YeeF is a protein from bacteria of the phylum Bacillota, and the sequence used here may be just one domain of it. The site of interest combines a helical surface with neighboring strands and loops.

Target sequence: MTEGGGVIKGREYSQHAMERMAPNTPQVRAELSRRAEKTAEQLGYKQGTQKYYEFCKKYVDPRNIPPSVIEDAIASTKPVAGKIVGTFVHETADVKVIVNANGKIVTVIPK

The starting design is a 68-residue minibinder: SERLRRRLVALVERAEALGSRYYPYIVSEHLDQGDFAGAVPDLRRYLRNGGDFDDDDEAAAARRRRRQ

The predicted pose of the binder on its target:
Amino acid sequence: MTEGGGVIKGREYSQHAMERMAPNTPQVRAELSRRAEKTAEQLGYKQGTQKYYEFCKKYVDPRNIPPSVIEDAIASTKPVAGKIVGTFVHETADVKVIVNANGKIVTVIPK
Amino acid sequence: SERLRRRLVALVERAEALGSRYYPYIVSEHLDQGDFAGAVPDLRRYLRNGGDFDDDDEAAAARRRRRQ
Repeated sequence: MTEGGGVIKGREYSQHAMERMAPNTPQVRAELSRRAEKTAEQLGYKQGTQKYYEFCKKYVDPRNIPPSVIEDAIASTKPVAGKIVGTFVHETADVKVIVNANGKIVTVIPK
Repeated sequence: SERLRRRLVALVERAEALGSRYYPYIVSEHLDQGDFAGAVPDLRRYLRNGGDFDDDDEAAAARRRRRQ
């Protein structure tokens, strides 16, 4: 499981993309939970409160998206301008992939 | 500082109200380095640009419509 984002076959992926791509295993979920709890505590949320719980639930979201699915989406589609200036969207039946102008994967959204 | 943390939390709450699922990763990336100062402008920039990168796009739009 990757921390801090990464590079796969010369393409940069954000930390968010890598965490959502990760397999939904107990080991991955435990690590993502550790990261979520640390961040929630840094924000000042207290364990046992609704805000703490909702933050952690939202963060821990591994979807098991293989890099090949993402690369296929990029290779097989023409990008459409994204909602944020400087981003572009590649969409297939399997996934929506958002990239920046440099080709870095900003986020992936499974269908 | 406590002032920076409060500002960051206010932006986090704004992102939550919009239905964003991306803001936790912006925050986490900075706070892993203890960098509250850097987290604030990045989250502000994200919100200024619409805050829409995740699979909550339709839910966020629906919530905005119900809030008018």

All structures and binding outcomes below come from computation, and none from measurement. Each candidate carries mutations in the binder and is compared with the baseline, the best design up to that point.

## Candidate 1: F53D

Binder Phe53, in a loop, rests against target Ile84, Thr87, Ile98, Val106 and Thr107. What happens if aspartate takes its place?

Result: The mutation is computed to be unfavorable, and the model cannot place the binder reliably. A small, charged side chain is probably a poor match for this largely nonpolar patch. The baseline stays.

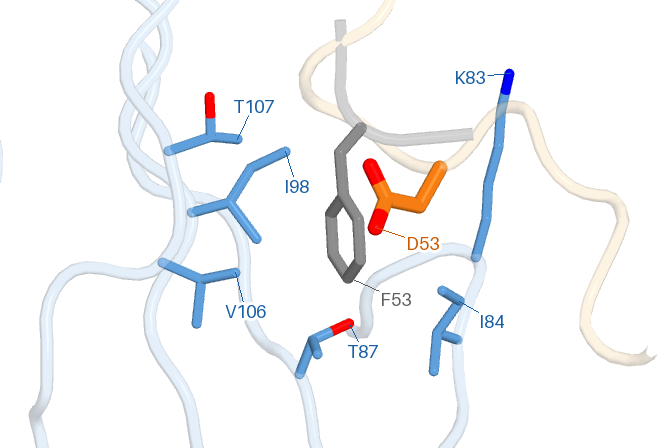
F53D overlaid on the earlier pose near Ile84, Ile98 and Val106, with the old side chain gray, the new one orange and target residues blue. Only one of the repeated predictions is pictured each time, with dashes for its possible hydrogen bonds; the text follows the consensus of the predictions, so the two can differ.

## Candidate 2: D52W/D57W

In the same loop, binder Asp52 touches target Lys83, and Asp57 forms a salt bridge with it. How do two tryptophans compare?

Result: They are expected to hurt greatly, leaving no dependable binding pose. Added bulk or lost negative charge beside the lysine could be responsible, and neither mutation can be singled out.

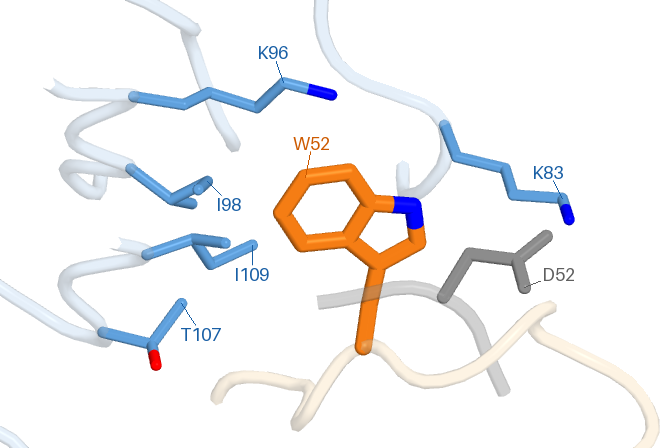
D52W with target Lys83, Lys96 and Ile98.

## Candidate 3: Y23R/L31N

On the binder's second helix, Tyr23 lies against target Phe55 and Lys58. Leu31 contacts target Gln42 and Leu43, and its backbone hydrogen-bonds to Gln42. What do arginine and asparagine do here?

Result: The pair is computed to be strongly unfavorable, and the binder's position becomes uncertain. Arginine may repel Lys58, while asparagine offers Leu43 little nonpolar surface. Either could matter.

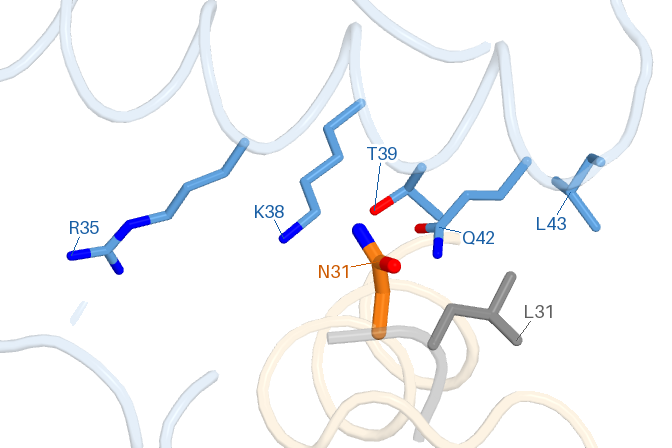
L31N overlaid on the earlier pose, with target Thr39, Gln42 and Leu43.

## Candidate 4: R5W

Arg5, on the binder's first helix, leans on target Leu43 and hydrogen-bonds to its backbone. How does tryptophan fare?

Result: It is expected to hurt badly, and no convincing pose emerges. A rigid ring may be unable to combine packing and hydrogen bonding as the flexible arginine does.

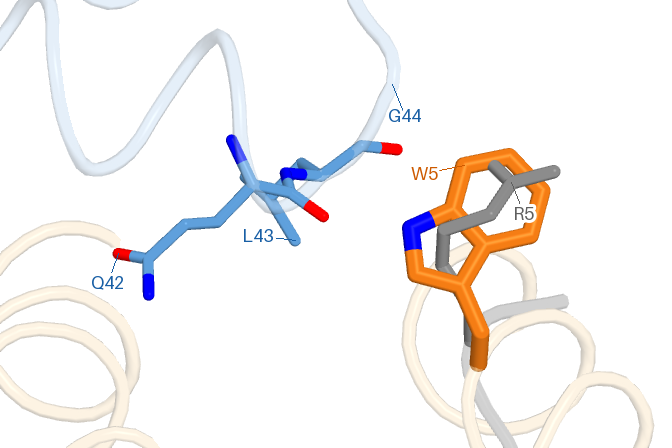
R5W overlaid on the earlier pose, with target Gln42, Leu43 and Gly44.

## Candidate 5: E16D/P24E

Glu16, on the binder's first helix, pairs with target Lys58. Pro24, on the second, sits against target Phe55, Lys58 and Tyr59. What follows from a shorter acid at 16 and a new one at 24?

Result: The combination is computed to be highly unfavorable, with no trustworthy placement. A carboxylate may sit poorly against the two aromatic rings, though the shortening at 16 could also contribute.

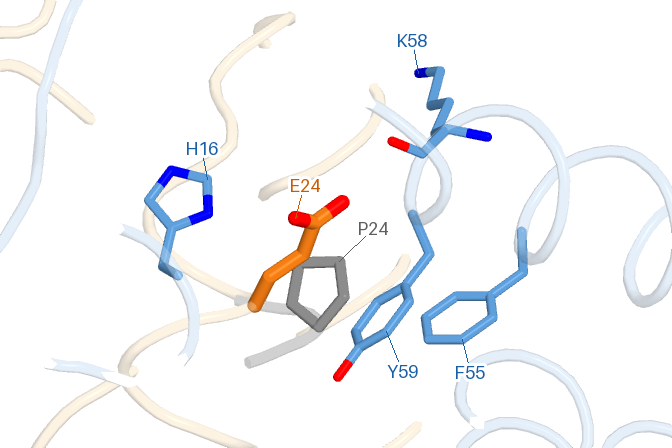
P24E with target Phe55, Lys58 and Tyr59.

## Candidate 6: Y23H/S28V

Binder Tyr23 contacts target Phe55 and Lys58, while Ser28, further along the helix, touches and hydrogen-bonds to target Tyr59. What is the effect of histidine and valine?

Result: Together they are expected to help greatly, and this becomes the baseline. His23 only grazes Lys58, but Val28 nestles against target Thr39, Phe55 and Tyr59. Binder Val27 also reaches Phe55, Leu31 reaches Thr39, and Asp32 hydrogen-bonds to target Gln15. Closer nonpolar packing plausibly outweighs the serine's hydrogen bond, although the two mutations share the credit.

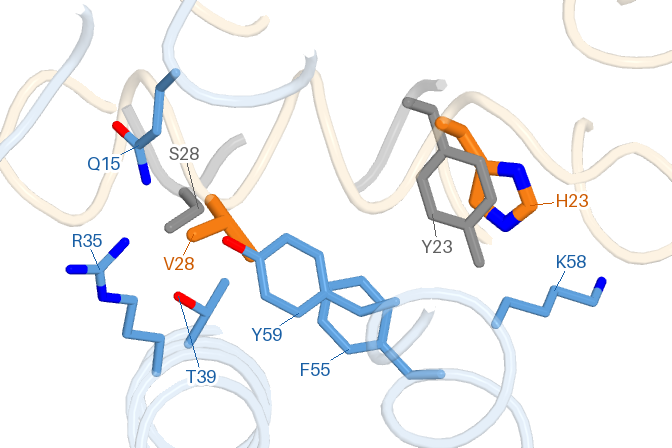
S28V and Y23H with target Thr39, Phe55, Lys58 and Tyr59.

## Candidate 7: E29M/D54E

Glu29, on the binder's second helix, brushes target Gln15. Loop residue Asp54 contacts target Lys83 and Ile98 and hydrogen-bonds to the Lys83 backbone. How do methionine and glutamate change things?

Result: The computed effect is very unfavorable. Met29 packs against Gln15, but Glu54 has no lasting hold on the target. The binder shifts, and its Asp32 loses the bond to Gln15. The longer acid may disturb the loop's fit, or the change at 29 may be costly itself.

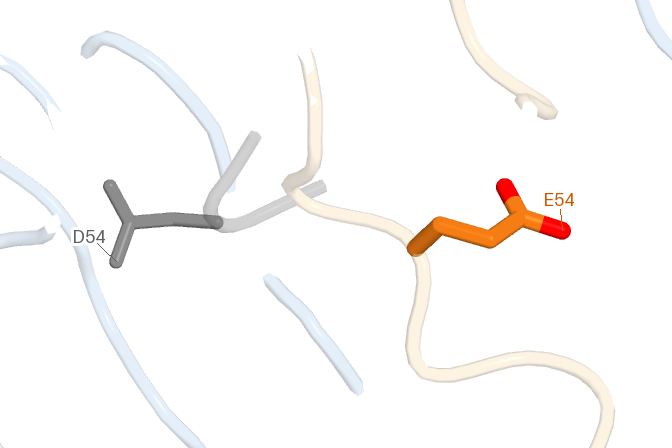
D54E with the old binder overlaid on the new pose, and no target residue near enough to draw.

## Candidate 8: Y22L

Tyr22, on the binder's second helix, lies against target His16. What does leucine do in its place?

Result: It is expected to hurt severely, and the model finds no reliable pose. The aromatic ring may provide a shape or support that leucine lacks.

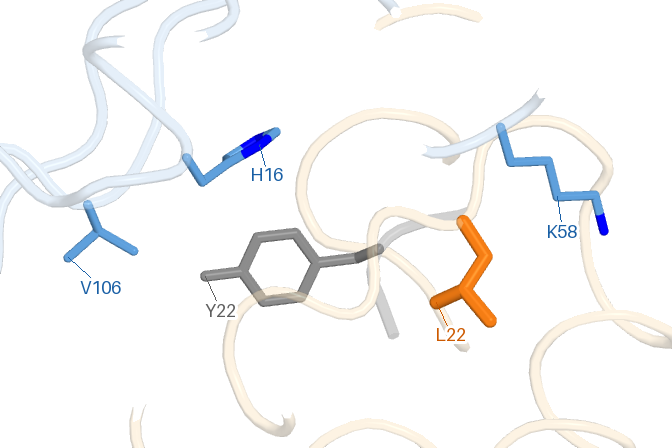
Y22L with target His16, Lys58 and Val106.

## Candidate 9: E16M/V28I

Binder Glu16 forms a salt bridge with target Lys58, and Val28 contacts target Thr39, Phe55 and Tyr59. What comes of methionine and isoleucine?

Result: The pair is computed to be about neutral, so the baseline stays. Met16 trades the salt bridge for contact with target Glu54. Ile28 keeps valine's partners and adds target Ala36. Both changes may be tolerated, or their effects may cancel.

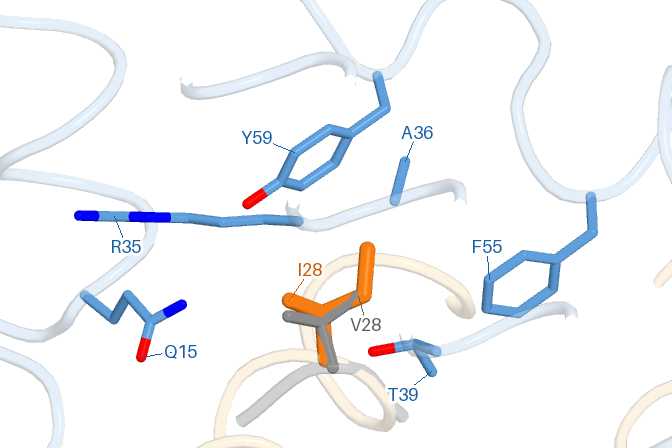
V28I with target Ala36, Thr39, Phe55 and Tyr59.

## Candidate 10: P24R

Binder Pro24 now rests on target Phe55 and Tyr59. How does arginine compare?

Result: This mutation is computed to be favorable and is carried forward. Arg24 lies along Phe55 and target Lys58 and hydrogen-bonds to the Phe55 backbone. Its long stem and hydrogen-bond-donating tip apparently suit this spot, even though binder Glu16 loses its salt bridge to Lys58.

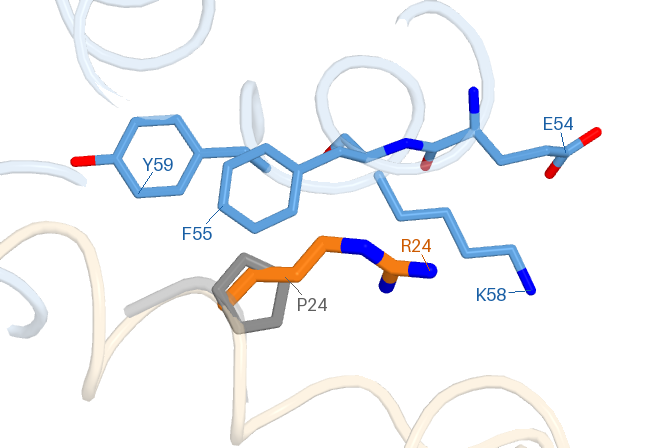
P24R with target Glu54, Phe55, Lys58 and Tyr59.

## Candidate 11: Q33R/F53Y

Gln33, on the binder's second helix, skims target Glu3 and Gly4. Binder Phe53 covers the patch around target Ile84, Ile98 and Val106. What do arginine and tyrosine bring?

Result: They are expected to hurt. Arg33 finds no steady partner, and Tyr53 retains only Ile84 and Val106. Binder Asp54 also loses its hydrogen bond to the target Lys83 backbone. The added hydroxyl may unseat the ring, though Q33R could contribute.

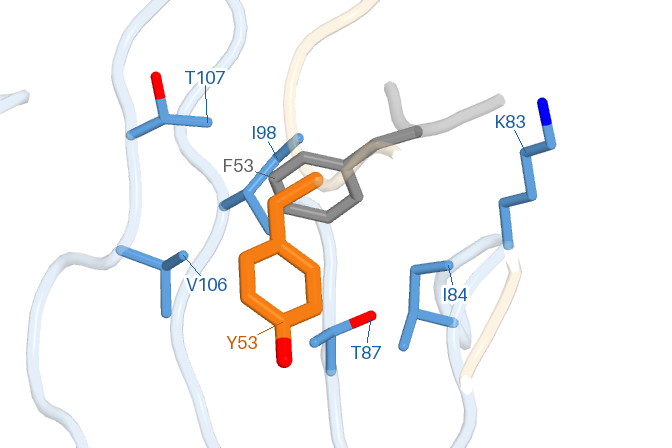
F53Y with target Ile84, Thr87, Ile98, Val106 and Thr107.

## Candidate 12: Y25Q/E29Q

On the second helix, binder Tyr25 contacts target His16 and Tyr59 and hydrogen-bonds to the Tyr59 backbone. Binder Glu29 now rests on target Gln15. What if both become glutamine?

Result: The change is computed to be strongly unfavorable, and the binder shifts. Gln25 keeps both neighbors but loses the hydrogen bond, while Gln29 moves to target Gly4. Binder Asp32 no longer bonds to Gln15. Losing either the ring or the acid could explain this.

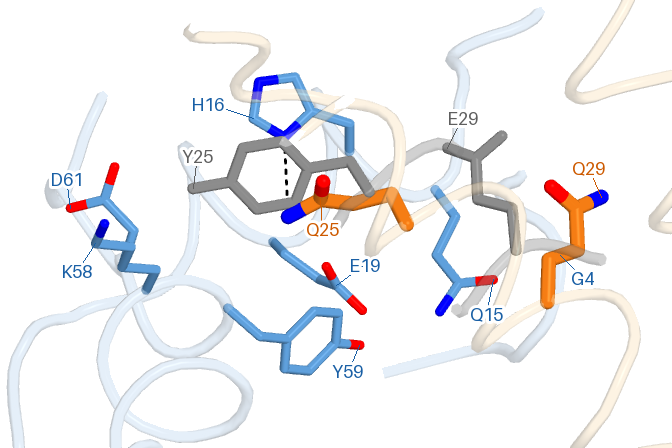
Y25Q and E29Q with target Gly4, Gln15, His16 and Tyr59.

## Candidate 13: D32Q/P41E

Asp32, on the binder's second helix, hydrogen-bonds to target Gln15 and sits near the like-charged target Glu19. Pro41, on the third helix, has no regular target contact. How do glutamine and glutamate fare?

Result: The pair is expected to help and becomes the baseline. Gln32 keeps the Gln15 bond and touches target Glu3, while Glu41 makes no steady contact. Binder Asp57 loses its salt bridges to target Lys83 and Lys96. Relief of charge repulsion at 32 is a plausible reason for the gain, but an indirect effect of P41E remains possible.

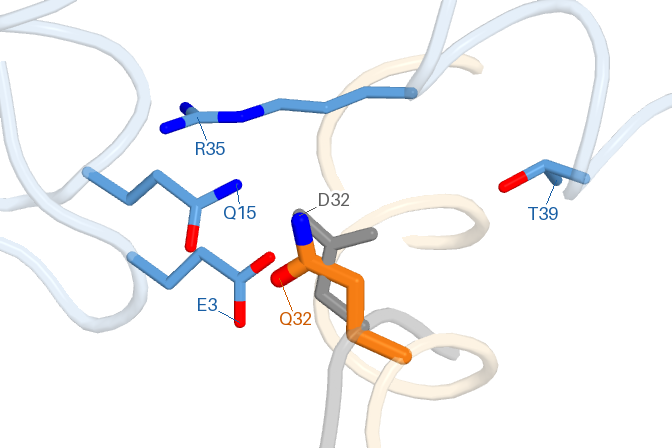
D32Q with target Glu3, Gln15, Arg35 and Thr39.

## Candidate 14: Y22L

Binder Tyr22 still contacts target His16. What does leucine do in the current baseline?

Result: Again it is computed to be highly unfavorable. Leu22 does touch His16, but binder Gln32 loses its bond to target Gln15, and Phe53 slips off target Val106 and Thr107. The tyrosine may therefore help position other parts of the interface.

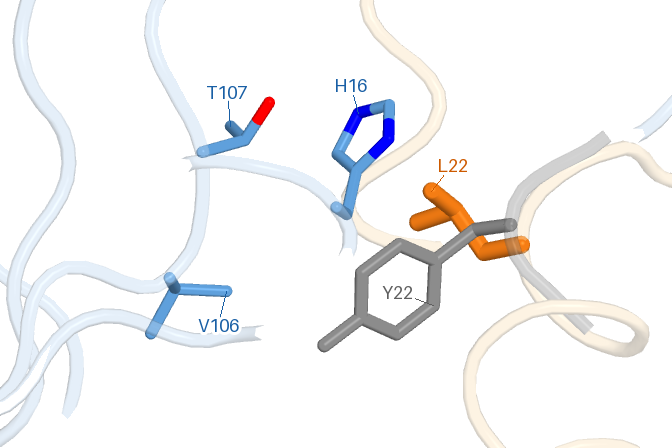
Y22L with target His16, Val106 and Thr107.

## Candidate 15: V12I

Val12, on the binder's first helix, lightly touches target Leu43 and Tyr45. What difference does one more carbon make?

Result: Isoleucine is expected to hurt greatly. It packs against Leu43, and binder Arg5 and Val9 gain contacts nearby, but binder Asn49 and Phe53 lose target Ile84. Extra bulk on one side may tilt the binder away from the other.

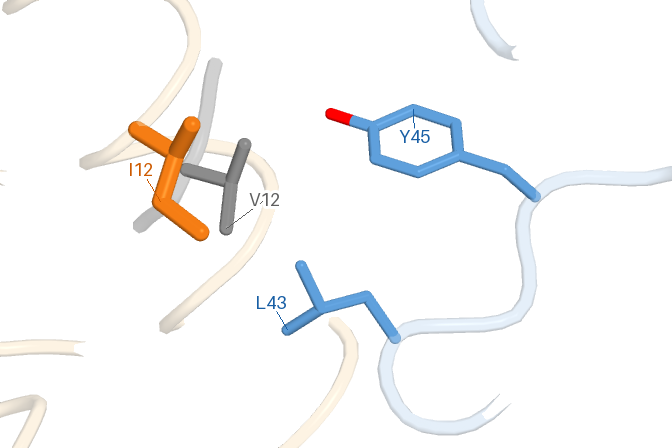
V12I with target Leu43 and Tyr45.

## Candidate 16: D57A

Binder loop residue Asp57 now rests on target Ile109. What happens when it is trimmed to alanine?

Result: The mutation is computed to make little difference and is not kept. Ala57 has no persistent target contact, suggesting that the aspartate contributes little in this baseline.

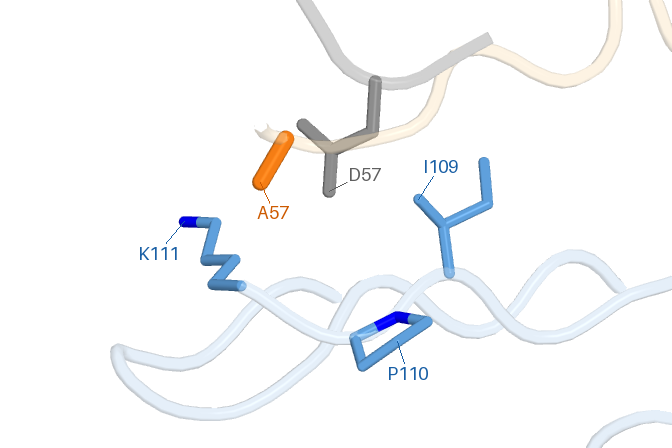
D57A with target Ile109, Pro110 and Lys111.

## Candidate 17: V27K

Val27, on the binder's second helix, packs against target Leu43. How does lysine behave there?

Result: It is expected to hurt badly, leaving the pose unresolved. A long, charged side chain probably cannot be accommodated in this nonpolar contact.

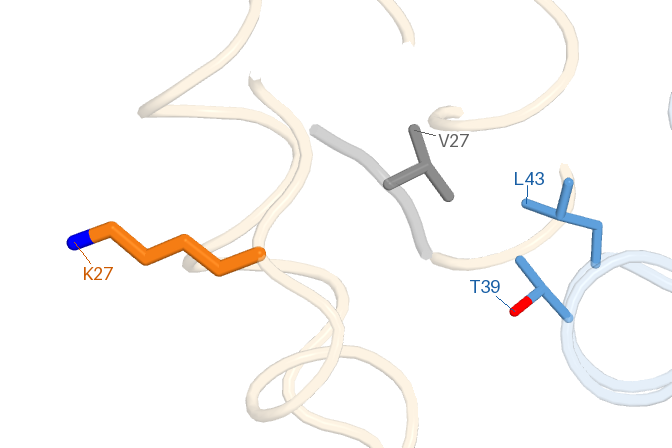
V27K overlaid on the earlier pose, with target Thr39 and Leu43.

## Candidate 18: E29N

Binder Glu29 lies against target Gln15. What is the effect of the shorter, neutral asparagine?

Result: The computed outcome is very unfavorable. Asn29 hardly reaches Gln15, binder Gln32 loses target Glu3, and binder Arg64 approaches the like-charged target Lys83. These modest changes do not fully explain the loss. Every replacement tried at 29 removes the negative charge, so that may matter, but only this one is tested alone.

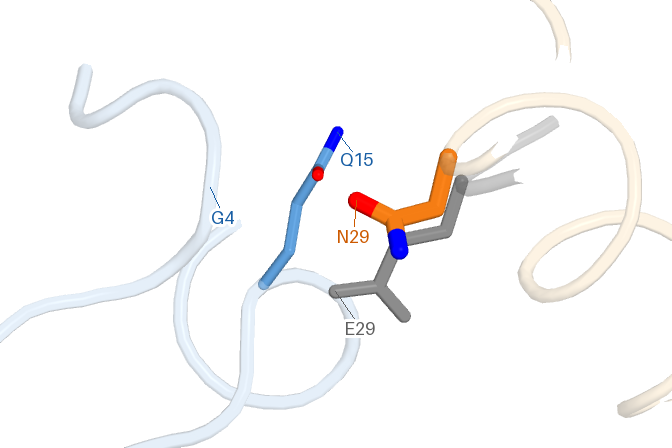
E29N with target Gly4 and Gln15.

## What the target wants

The best design is candidate 13, which carries Y23H/P24R/S28V/D32Q/P41E. It is predicted to bind far better than the starting design, with a confidently modelled interface.

Final sequence: SERLRRRLVALVERAEALGSRYHRYIVVEHLQQGDFAGAVEDLRRYLRNGGDFDDDDEAAAARRRRRQ

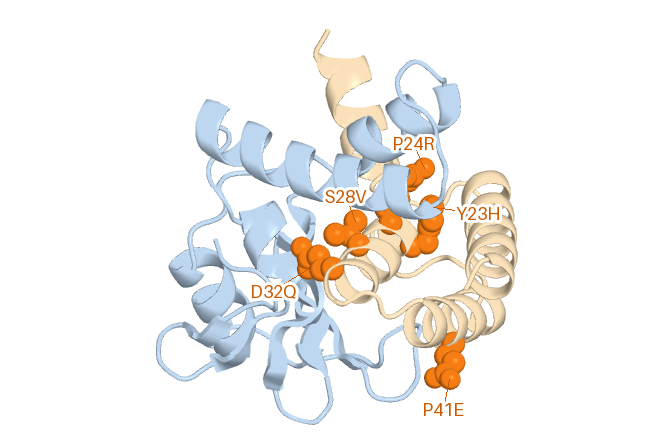
The final complex, with the target pale blue, the binder pale orange and side chains that differ from the start as orange spheres.

The predictions favor a binder whose second helix carries much of the interface. Compact nonpolar residues at binder positions 27 and 28, together with Leu31, cover target Thr39, Leu43, Phe55 and Tyr59. Arginine is favored at 24, where it can pack and reach the target backbone. Tyrosine is preferred at 22 and glutamate at 29. Tyr25 and the neutral Gln32 also appear to suit the region around target Gln15 and His16, though that evidence comes from paired mutations.

On either side, the predictions favor binder Arg5 and a small Val12 near target Leu43, and Phe53 on the patch around target Ile84, Ile98 and Val106. Binder Asp52 and Asp54 seem worth keeping beside target Lys83, whereas Asp57 appears dispensable. They disfavor lysine at 27, aspartate at 53, and bulkier side chains at 5 or 12, where even a local gain in packing can cost contacts across the site.